Substitutions in a minibinder against endoribonuclease YbeY

The target is YbeY from an Alphaproteobacteria bacterium: MHIDITIEEGAWHAELPDIESLTQKILEKARQHPDISANLNGHANSEVSITLSGDEFVRNLNREYRGKNKPTNVLSFPLTEDGDFSTDIGLLSLGDIIMAYETVKQESQEQKKNFRDHYAHLLIHGFLHLLHYDHEENDEAENMERLEAEILGTLKISNPYEKTDETEAIM

The starting binder has 69 residues: GMSAAEKLEFLAEMLRAGLIMDEDFAEIQELIETYERRGDLSEAQERALRRLTRRGRIILMAKRSKAYR

Predicted starting complex, target first:
């Protein structure tokens, strides 16, 4: 899988000097999950675009172009329609994930989470949205949370949805 | 990927469509003018062009599709 990373906010690199290699590792682990691999129908030539930005750009996207006046940690914009992964042997562009440093940092502090672990969770969450996983219904949410926890487990990160770890960011 | 000329043509189209953030407008215009005059961009200008092209694609997708969080 080809992963294209743009860092617009230098605080990302200052916080995580290895963020490029970390991002590649996280998404390769996610790609290797049996459900994800099956969803992509073994499509070897996929691409994901990651933009590591700040609150200003993400809030502007939400307000100006999405009609949503809410702070947000991550936005995902799929380029594919659900079920479109089976017919293309060329490069499959899955879409864009945009992350806001200040919101992600604040959330990790408020929830008493390691910043690196919180980043990994949100990146996986955004990636699952590019594959048309969603959480609008309870059973969808449970399935998406299960996948997130399983992938995070391969990275030795504890399940963020455990009831004893109380505060979770809204996603 | 896209060449510098292709990126600048994309950004020029986004400018004409009014799909550029106000904060990016002057920088995009300066890059277009520099390339038209010189046929080349500095290393710093190439980095700015990649960044601005990415932002333009995100804005286009935000306008066209459902975002997820």
């Amino acid at each position: 899988m080809h992963i294209d990373i743009t860092i617009e906010e230098g605080a990302w690199h200052a916080e995580l000097p290895d963020i490029e290699s970390l991002t590649q590792k996280i998404l390769e682990k996610a790609r290797q999950h049996p459900d994800i691999s099956a969803n992509l129908n073994g499509h070897a030539n996929s691409e994901v675009s990651i933009t590591l930005s700040g609150d200003e750009f993400v809030r502007n996207l939400n307000r100006e172009y999405r009609g949503k006046n809410k702070p947000t940690n991550v936005l995902s914009f799929p380029l594919t329609e659900d079920g479109d992964f089976s017919t293309d042997i060329g490069l499959l562009s899955l879409g864009d994930i945009i992350m806001a440093y200040e919101t992600v940092k604040q959330e990790s502090q408020e929830q008493k989470k390691n910043f690196r672990d919180h980043y990994a969770h949100l990146l996986i969450h955004g990636f699952l949205h590019l594959l048309h996983y969603d959480h609008e219904e309870n059973d969808e949410a449970e399935n998406m949370e299960r996948l997130e926890a399983e992938i995070l487990g391969t990275l030795k990160i504890s399940n963020p949805y455990e009831k004893t770890d109380e505060t979770e960011a809204i996603m | 990927g896209m060449s510098a000329a292709e990126k600048l043509e994309f950004l020029a189209e986004m400018l004409r469509a009014g799909l550029i953030m106000d904060e990016d407008f002057a920088e995009i215009q300066e890059l277009i003018e520099t390339y038209e005059r010189r046929g080349d961009l500095s290393e710093a200008q190439e980095r700015a062009l990649r960044r601005l092209t990415r932002r333009g694609r995100i804005i286009l997708m935000a306008k066209r599709s459902k975002a997820y969080r």

All structures and outcomes here are computed predictions, untested by experiment.

In the starting complex, the binder's third helix lies across target strands and a target helix. Binder I58 sits in a largely hydrophobic patch formed by target T51, F57, L61 and I98, while binder R54 and R55 form salt bridges with target D4 and E8, respectively. Binder M21 and E23 lie against the target helix that carries E56 and N60. The binder's tail runs past target F77 and ends near target H125, H129 and H135. Each design is made from the best one so far, the reference, which is initially the starting binder.

Design 1. Computationally, the binder carrying A67H and R69L binds comparably to the reference, which stays. In the tail, histidine keeps alanine's contact with target F77 and trades target R66 for Y65. Leucine gives up the hydrogen bond to target T72 and rests on target L75. Its backbone still bonds to target H125 and H129, which may explain why such a different side chain is tolerated.

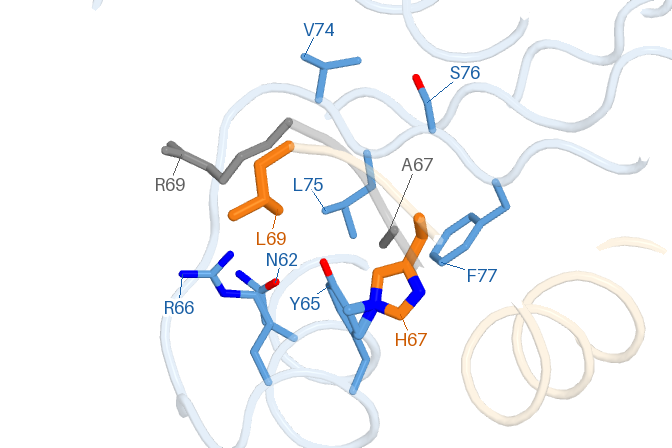
A67H and R69L near target Y65, R66, L75 and F77, with old side chains gray, new ones orange and target residues blue. In every panel, a dashed line is a polar contact in that particular model; the description keeps to bonds found in a majority of the models.

Design 2. With R55Y and Y68S, the complex is predicted to form less readily, and neither is kept. R55, on the third helix, had paired with target E8 and leaned on F57, while Y68 in the tail lay against target P78, H129 and D134. The variant cannot be placed reliably, so its contacts are unknown. Losing either the charge or the tail's ring could be responsible.

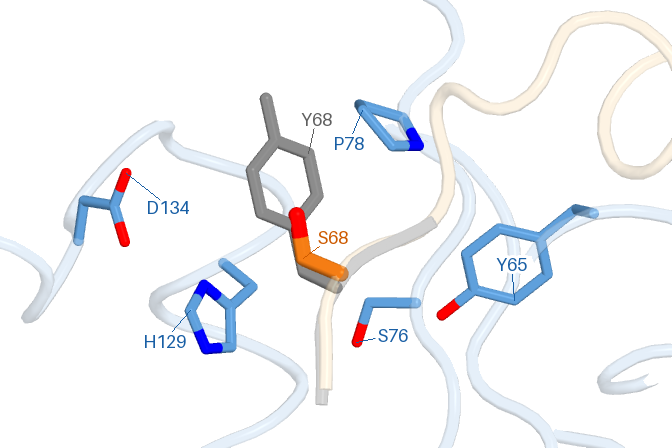
Y68S with target S76, P78, H129 and D134.

Design 3. The modelled outcome of R54E and I58L is no real change in binding, so the reference stands. Reversing the charge at 54 removes the salt bridge to target D4 and the hydrogen bond to T6, and puts a carboxylate near target D96. Leucine, a helical turn along, retains most of isoleucine's hydrophobic seat. The contacts do not explain why the reversal is tolerated.

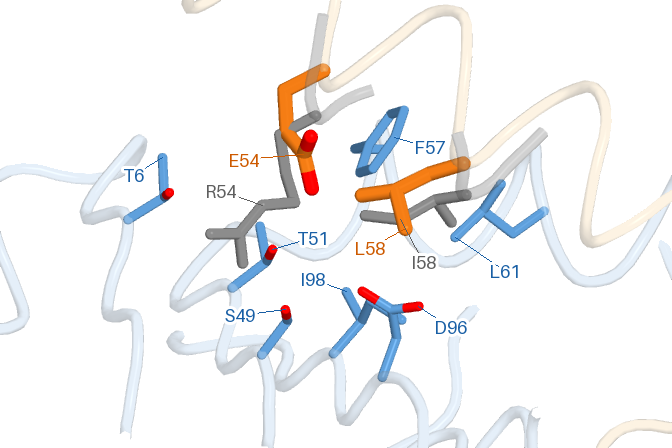
R54E and I58L among target T6, T51, F57, D96 and I98.

Design 4. Prediction places M61R far above the reference, and this design replaces it. Methionine, late in the third helix, lay against target F77 and L79. Arginine keeps the L79 contact and adds a salt bridge with target D96. It probably suits this spot because its aliphatic stem can cover the leucine while its charged tip reaches the neighbouring acid.

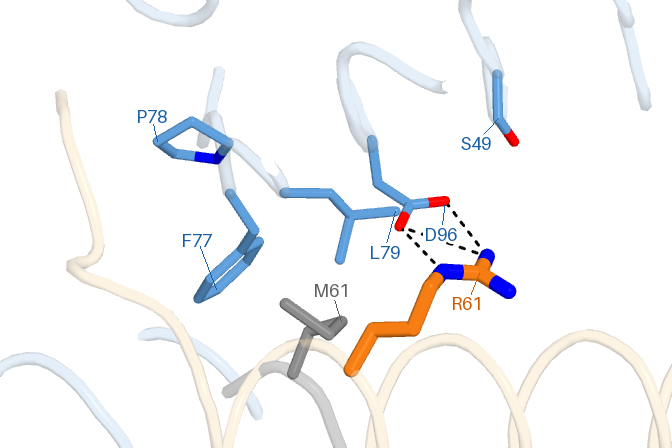
M61R beside target F77, L79 and D96.

Design 5. Together, M21F and E23Y improve predicted binding, and both are carried forward. In the binder loop, phenylalanine keeps methionine's contacts with target F57 and N60 and extends to L61 and E64. On the second helix, tyrosine replaces a glutamate that sat close to target E56, and lies against E56 and N60. Broader coverage or relief of charge repulsion could contribute, but the pair does not separate them.

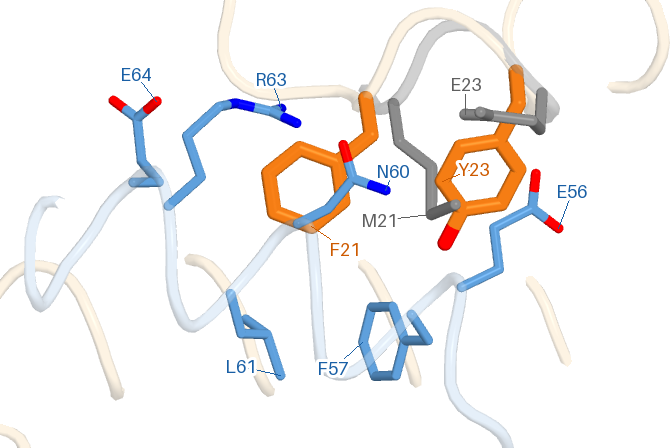
M21F and E23Y along target E56, F57, N60, L61 and E64.

Design 6. According to the model, R55Y with Y68N greatly decreases binding, and the pair is dropped. Tyrosine at 55 still touches target E8 and F57 and hydrogen bonds to S53, but cannot form the salt bridge. Asparagine at 68 loses the backbone pairing with target S76 and the ring's contacts, and only grazes target E81. The binder also shifts, suggesting that one or both original residues help hold it in register.

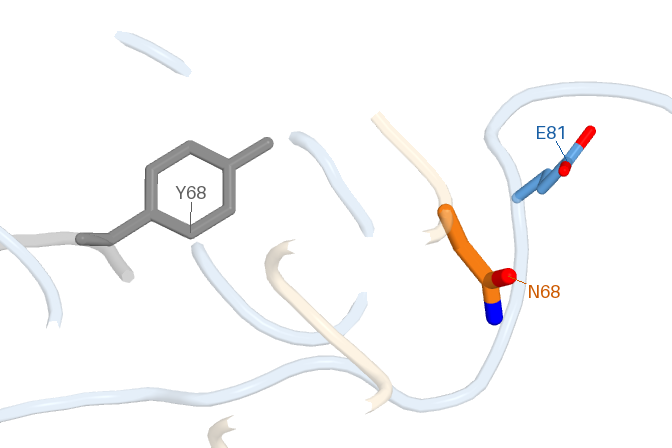
Y68N near target E81, with the old binder laid onto the new pose.

Design 7. The binder carrying R54L and K63W is computed to bind far less well than the reference, which is retained. R54 had a salt bridge to target D4 and hydrogen bonds to T6, S49, T51 and the I50 backbone. Leucine merely rests against target T6 and E8. Tryptophan, near the end of the same helix, contacts target Y65 as lysine did. The lost polar network is a tempting explanation, but design 3 tolerated losing R54, so the bulky tryptophan may also matter.

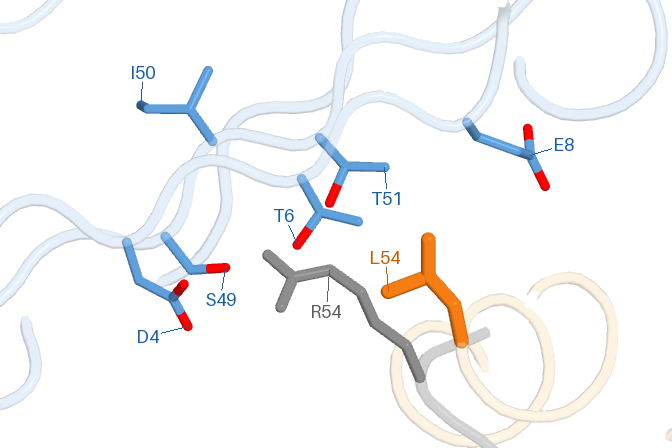
R54L with target D4, T6, E8, S49 and T51.

Design 8. If the binder takes R61E and R64K, its complex is expected to form less readily, so both are set aside. Glutamate at 61 lies against target F77 and L79 but cannot pair with D96. Binder R64 only brushed target L79, and lysine finds no lasting partner. Given design 4, the missing salt bridge is the likelier cause.

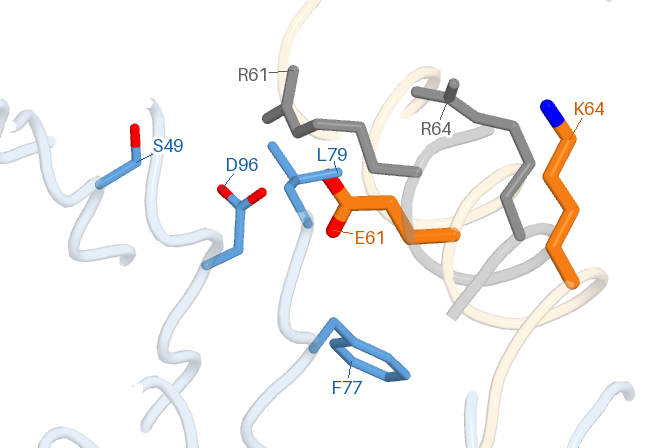
R61E and R64K near target F77, L79 and D96.

Design 9. The predicted result of I58V is essentially unchanged binding, and isoleucine stays. Valine, shorter by a carbon, keeps target F57 and I98 but no longer reaches T51 or L61. Binder I59 now meets target F57, perhaps compensating. As with leucine earlier, the patch seems to accept some variation in aliphatic shape.

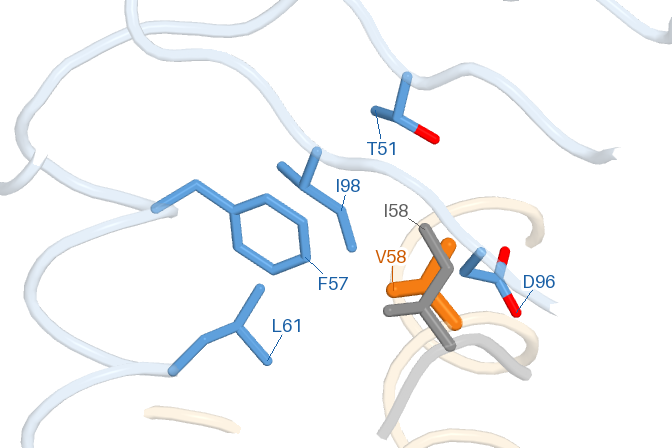
I58V among target T51, F57, L61 and I98.

Design 10. The calculation puts F21S with Y23E level with the reference, which keeps its aromatic pair. Serine hydrogen bonds to target N60 but gives up the ring's contacts with F57, L61 and E64. Glutamate returns to its position beside the like charge of target E56. After design 5 one would expect a cost, and the contacts do not account for its absence, unless the new hydrogen bond compensates.

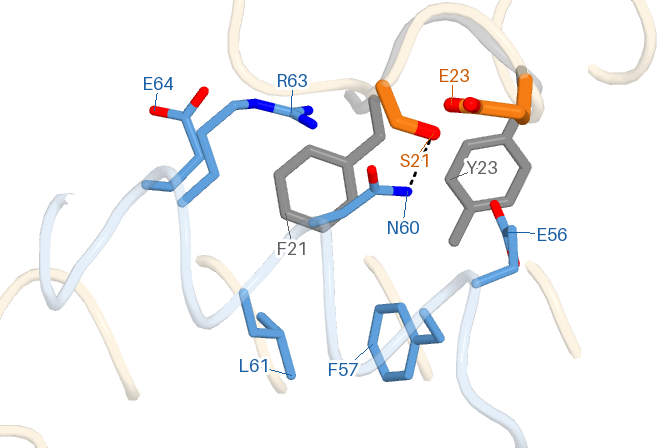
F21S and Y23E along target E56, F57, N60 and E64.

Design 11. S65K sharply weakens predicted binding and is discarded. Serine, just past the third helix, sits against target F77 and hydrogen bonds to the P78 backbone. Lysine exchanges these for contact with target L79 and a salt bridge to E81. Further along, binder A67 loses target Y65, and binder Y68 loses its hydrogen bond to target H132. The small serine probably seats the tail in a way that a new salt bridge cannot replace.

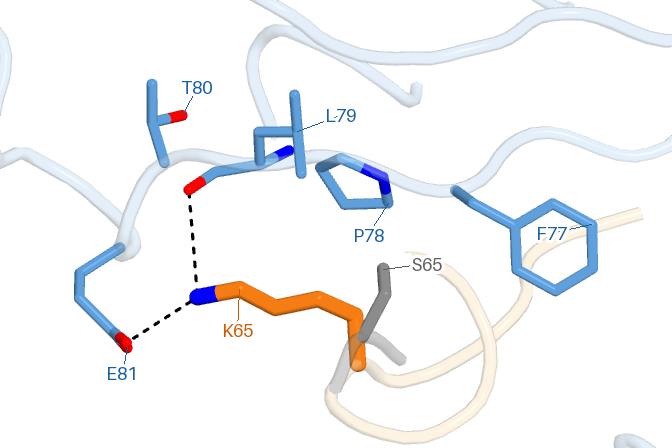
S65K beside target F77, P78, L79 and E81.

Design 12. In the model, Y68H decreases binding, so tyrosine remains. Histidine preserves the backbone pairing with target S76 and the contacts with P78 and H129. It loses the contact with target D134 and the hydrogen bond to H132. Since this substitution comes alone, it suggests that tyrosine's longer reach and hydroxyl matter even when the main chain stays paired.

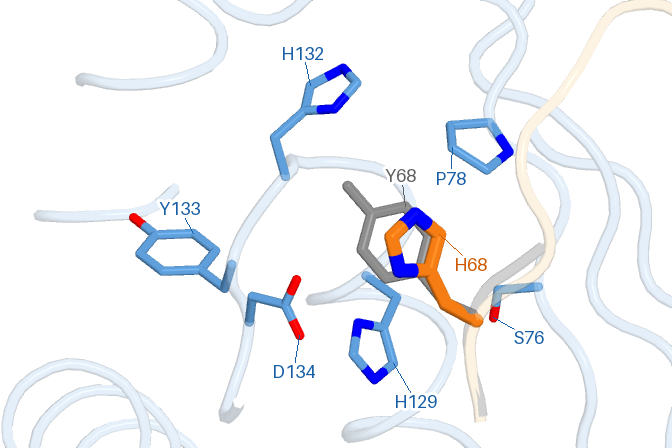
Y68H with target S76, P78, H129, H132 and D134.

Design 13. Computationally, the binder with R61Q and A67R compares unfavorably with the reference and is not kept. Glutamine still touches target L79, but offers D96 a neutral hydrogen bond in place of a salt bridge. Arginine at 67 leaves alanine's seat on target Y65, R66 and F77 for P78. Either change could be costly, and new salt bridges from binder R54 and R57 to target D96 apparently do not make up for it.

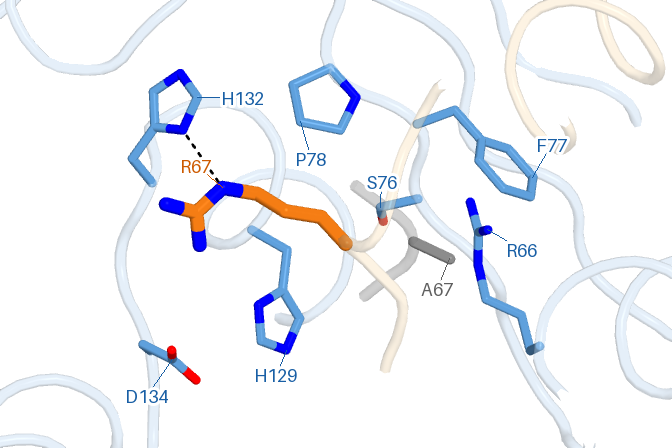
A67R near target R66, F77 and P78.

Design 14. With R55P and I59L, the complex is predicted to form far less readily, and the reference holds. R55 had engaged target E8 and F57, whereas I59 only skimmed target L61 and Y65. No dependable arrangement emerges for the variant. Proline is the natural suspect, since it removes the charge and lacks the amide hydrogen a helix uses, though its effect is not isolated.

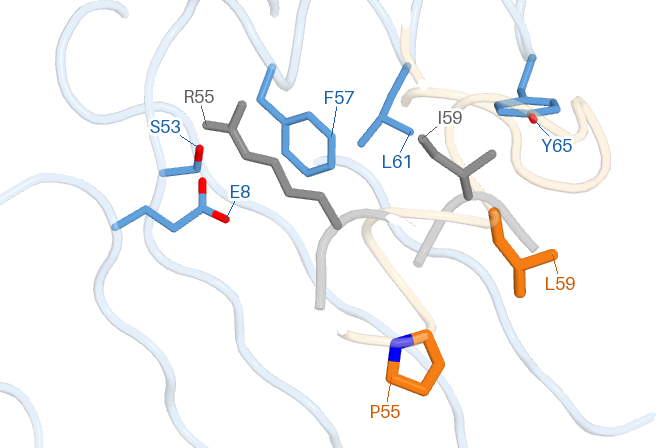
R55P and I59L near target E8, F57, L61 and Y65, with the variant laid onto the reference pose.

Design 15. The computed outcome of R57Q and K63E is a gain in binding, making this the new reference. Both lie on the third helix. Position 57 has no persistent target contact before or after. Glutamate at 63 keeps lysine's contact with target Y65 and adds a hydrogen bond to it, despite the nearby like charge of target E64. That bond may help, as might less crowding of positive charge along the helix, but neither substitution can be credited alone.

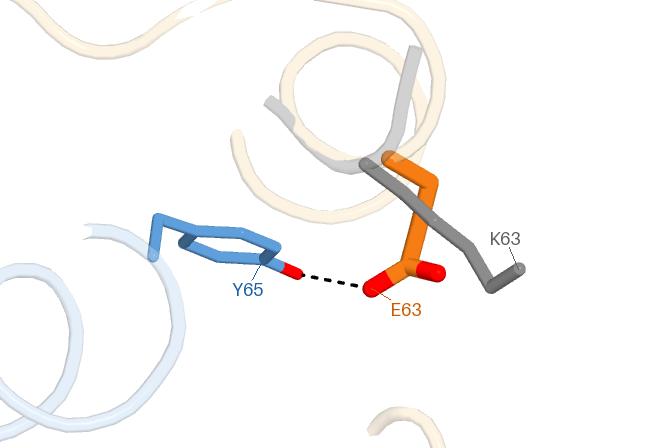
K63E beside target Y65.

Design 16. Modelling ranks R51Y with R55L far below the reference, and neither is kept. Both arginines on the third helix had touched target E8, with R55 forming the salt bridge. Their replacements leave E8 for target F57, and leucine also meets L61, while binder F21 loses those same partners. The new side chains appear to abandon the acid and compete for surface that was already covered.

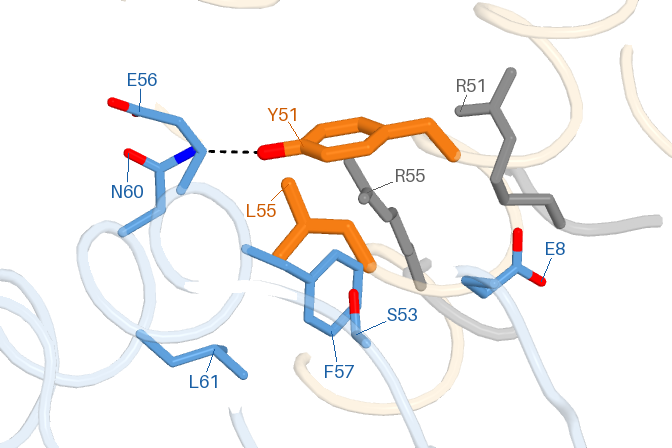
R51Y and R55L with target E8, F57 and L61.

The best overall is design 15, which carries M21F, E23Y, R57Q, M61R and K63E. It is predicted to bind far better than the starting binder, with a confidently modelled interface.

Its sequence is: GMSAAEKLEFLAEMLRAGLIFDYDFAEIQELIETYERRGDLSEAQERALRRLTRRGQIILRAERSKAYR

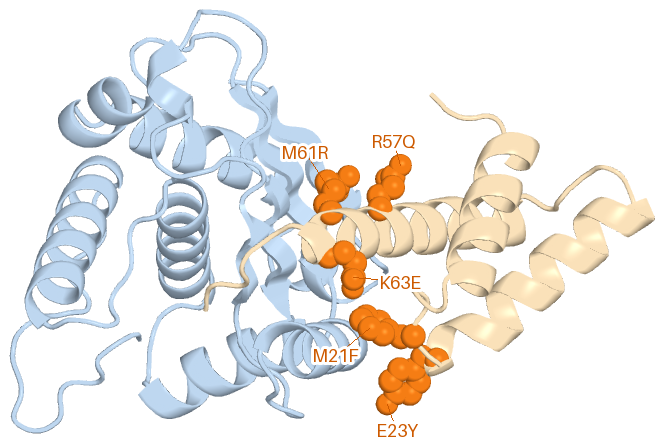
The whole final complex, with the target pale blue, the binder pale orange and side chains that differ from the start as orange spheres.

The predictions favor a helix with an aliphatic residue at 58, over target F57 and I98, flanked by arginines that reach target acids. The clearest case is R61, pairing with target D96. R55, opposite target E8, also looks worth keeping: every design replacing it fares worse, though each has a second substitution. R54 makes an extensive polar network, but the evidence that it is required is mixed.

In the tail, the predictions favor a small hydrogen-bonding serine at 65 and tyrosine at 68, while position 69 seems to act largely through its backbone. Q57 with E63 is favored as a pair. So is F21 with Y23, although serine and glutamate there do about as well. The changes to avoid are lysine at 65, shorter side chains at 68, loss of the positive charge at 61 and, probably, proline or hydrophobic residues at 55.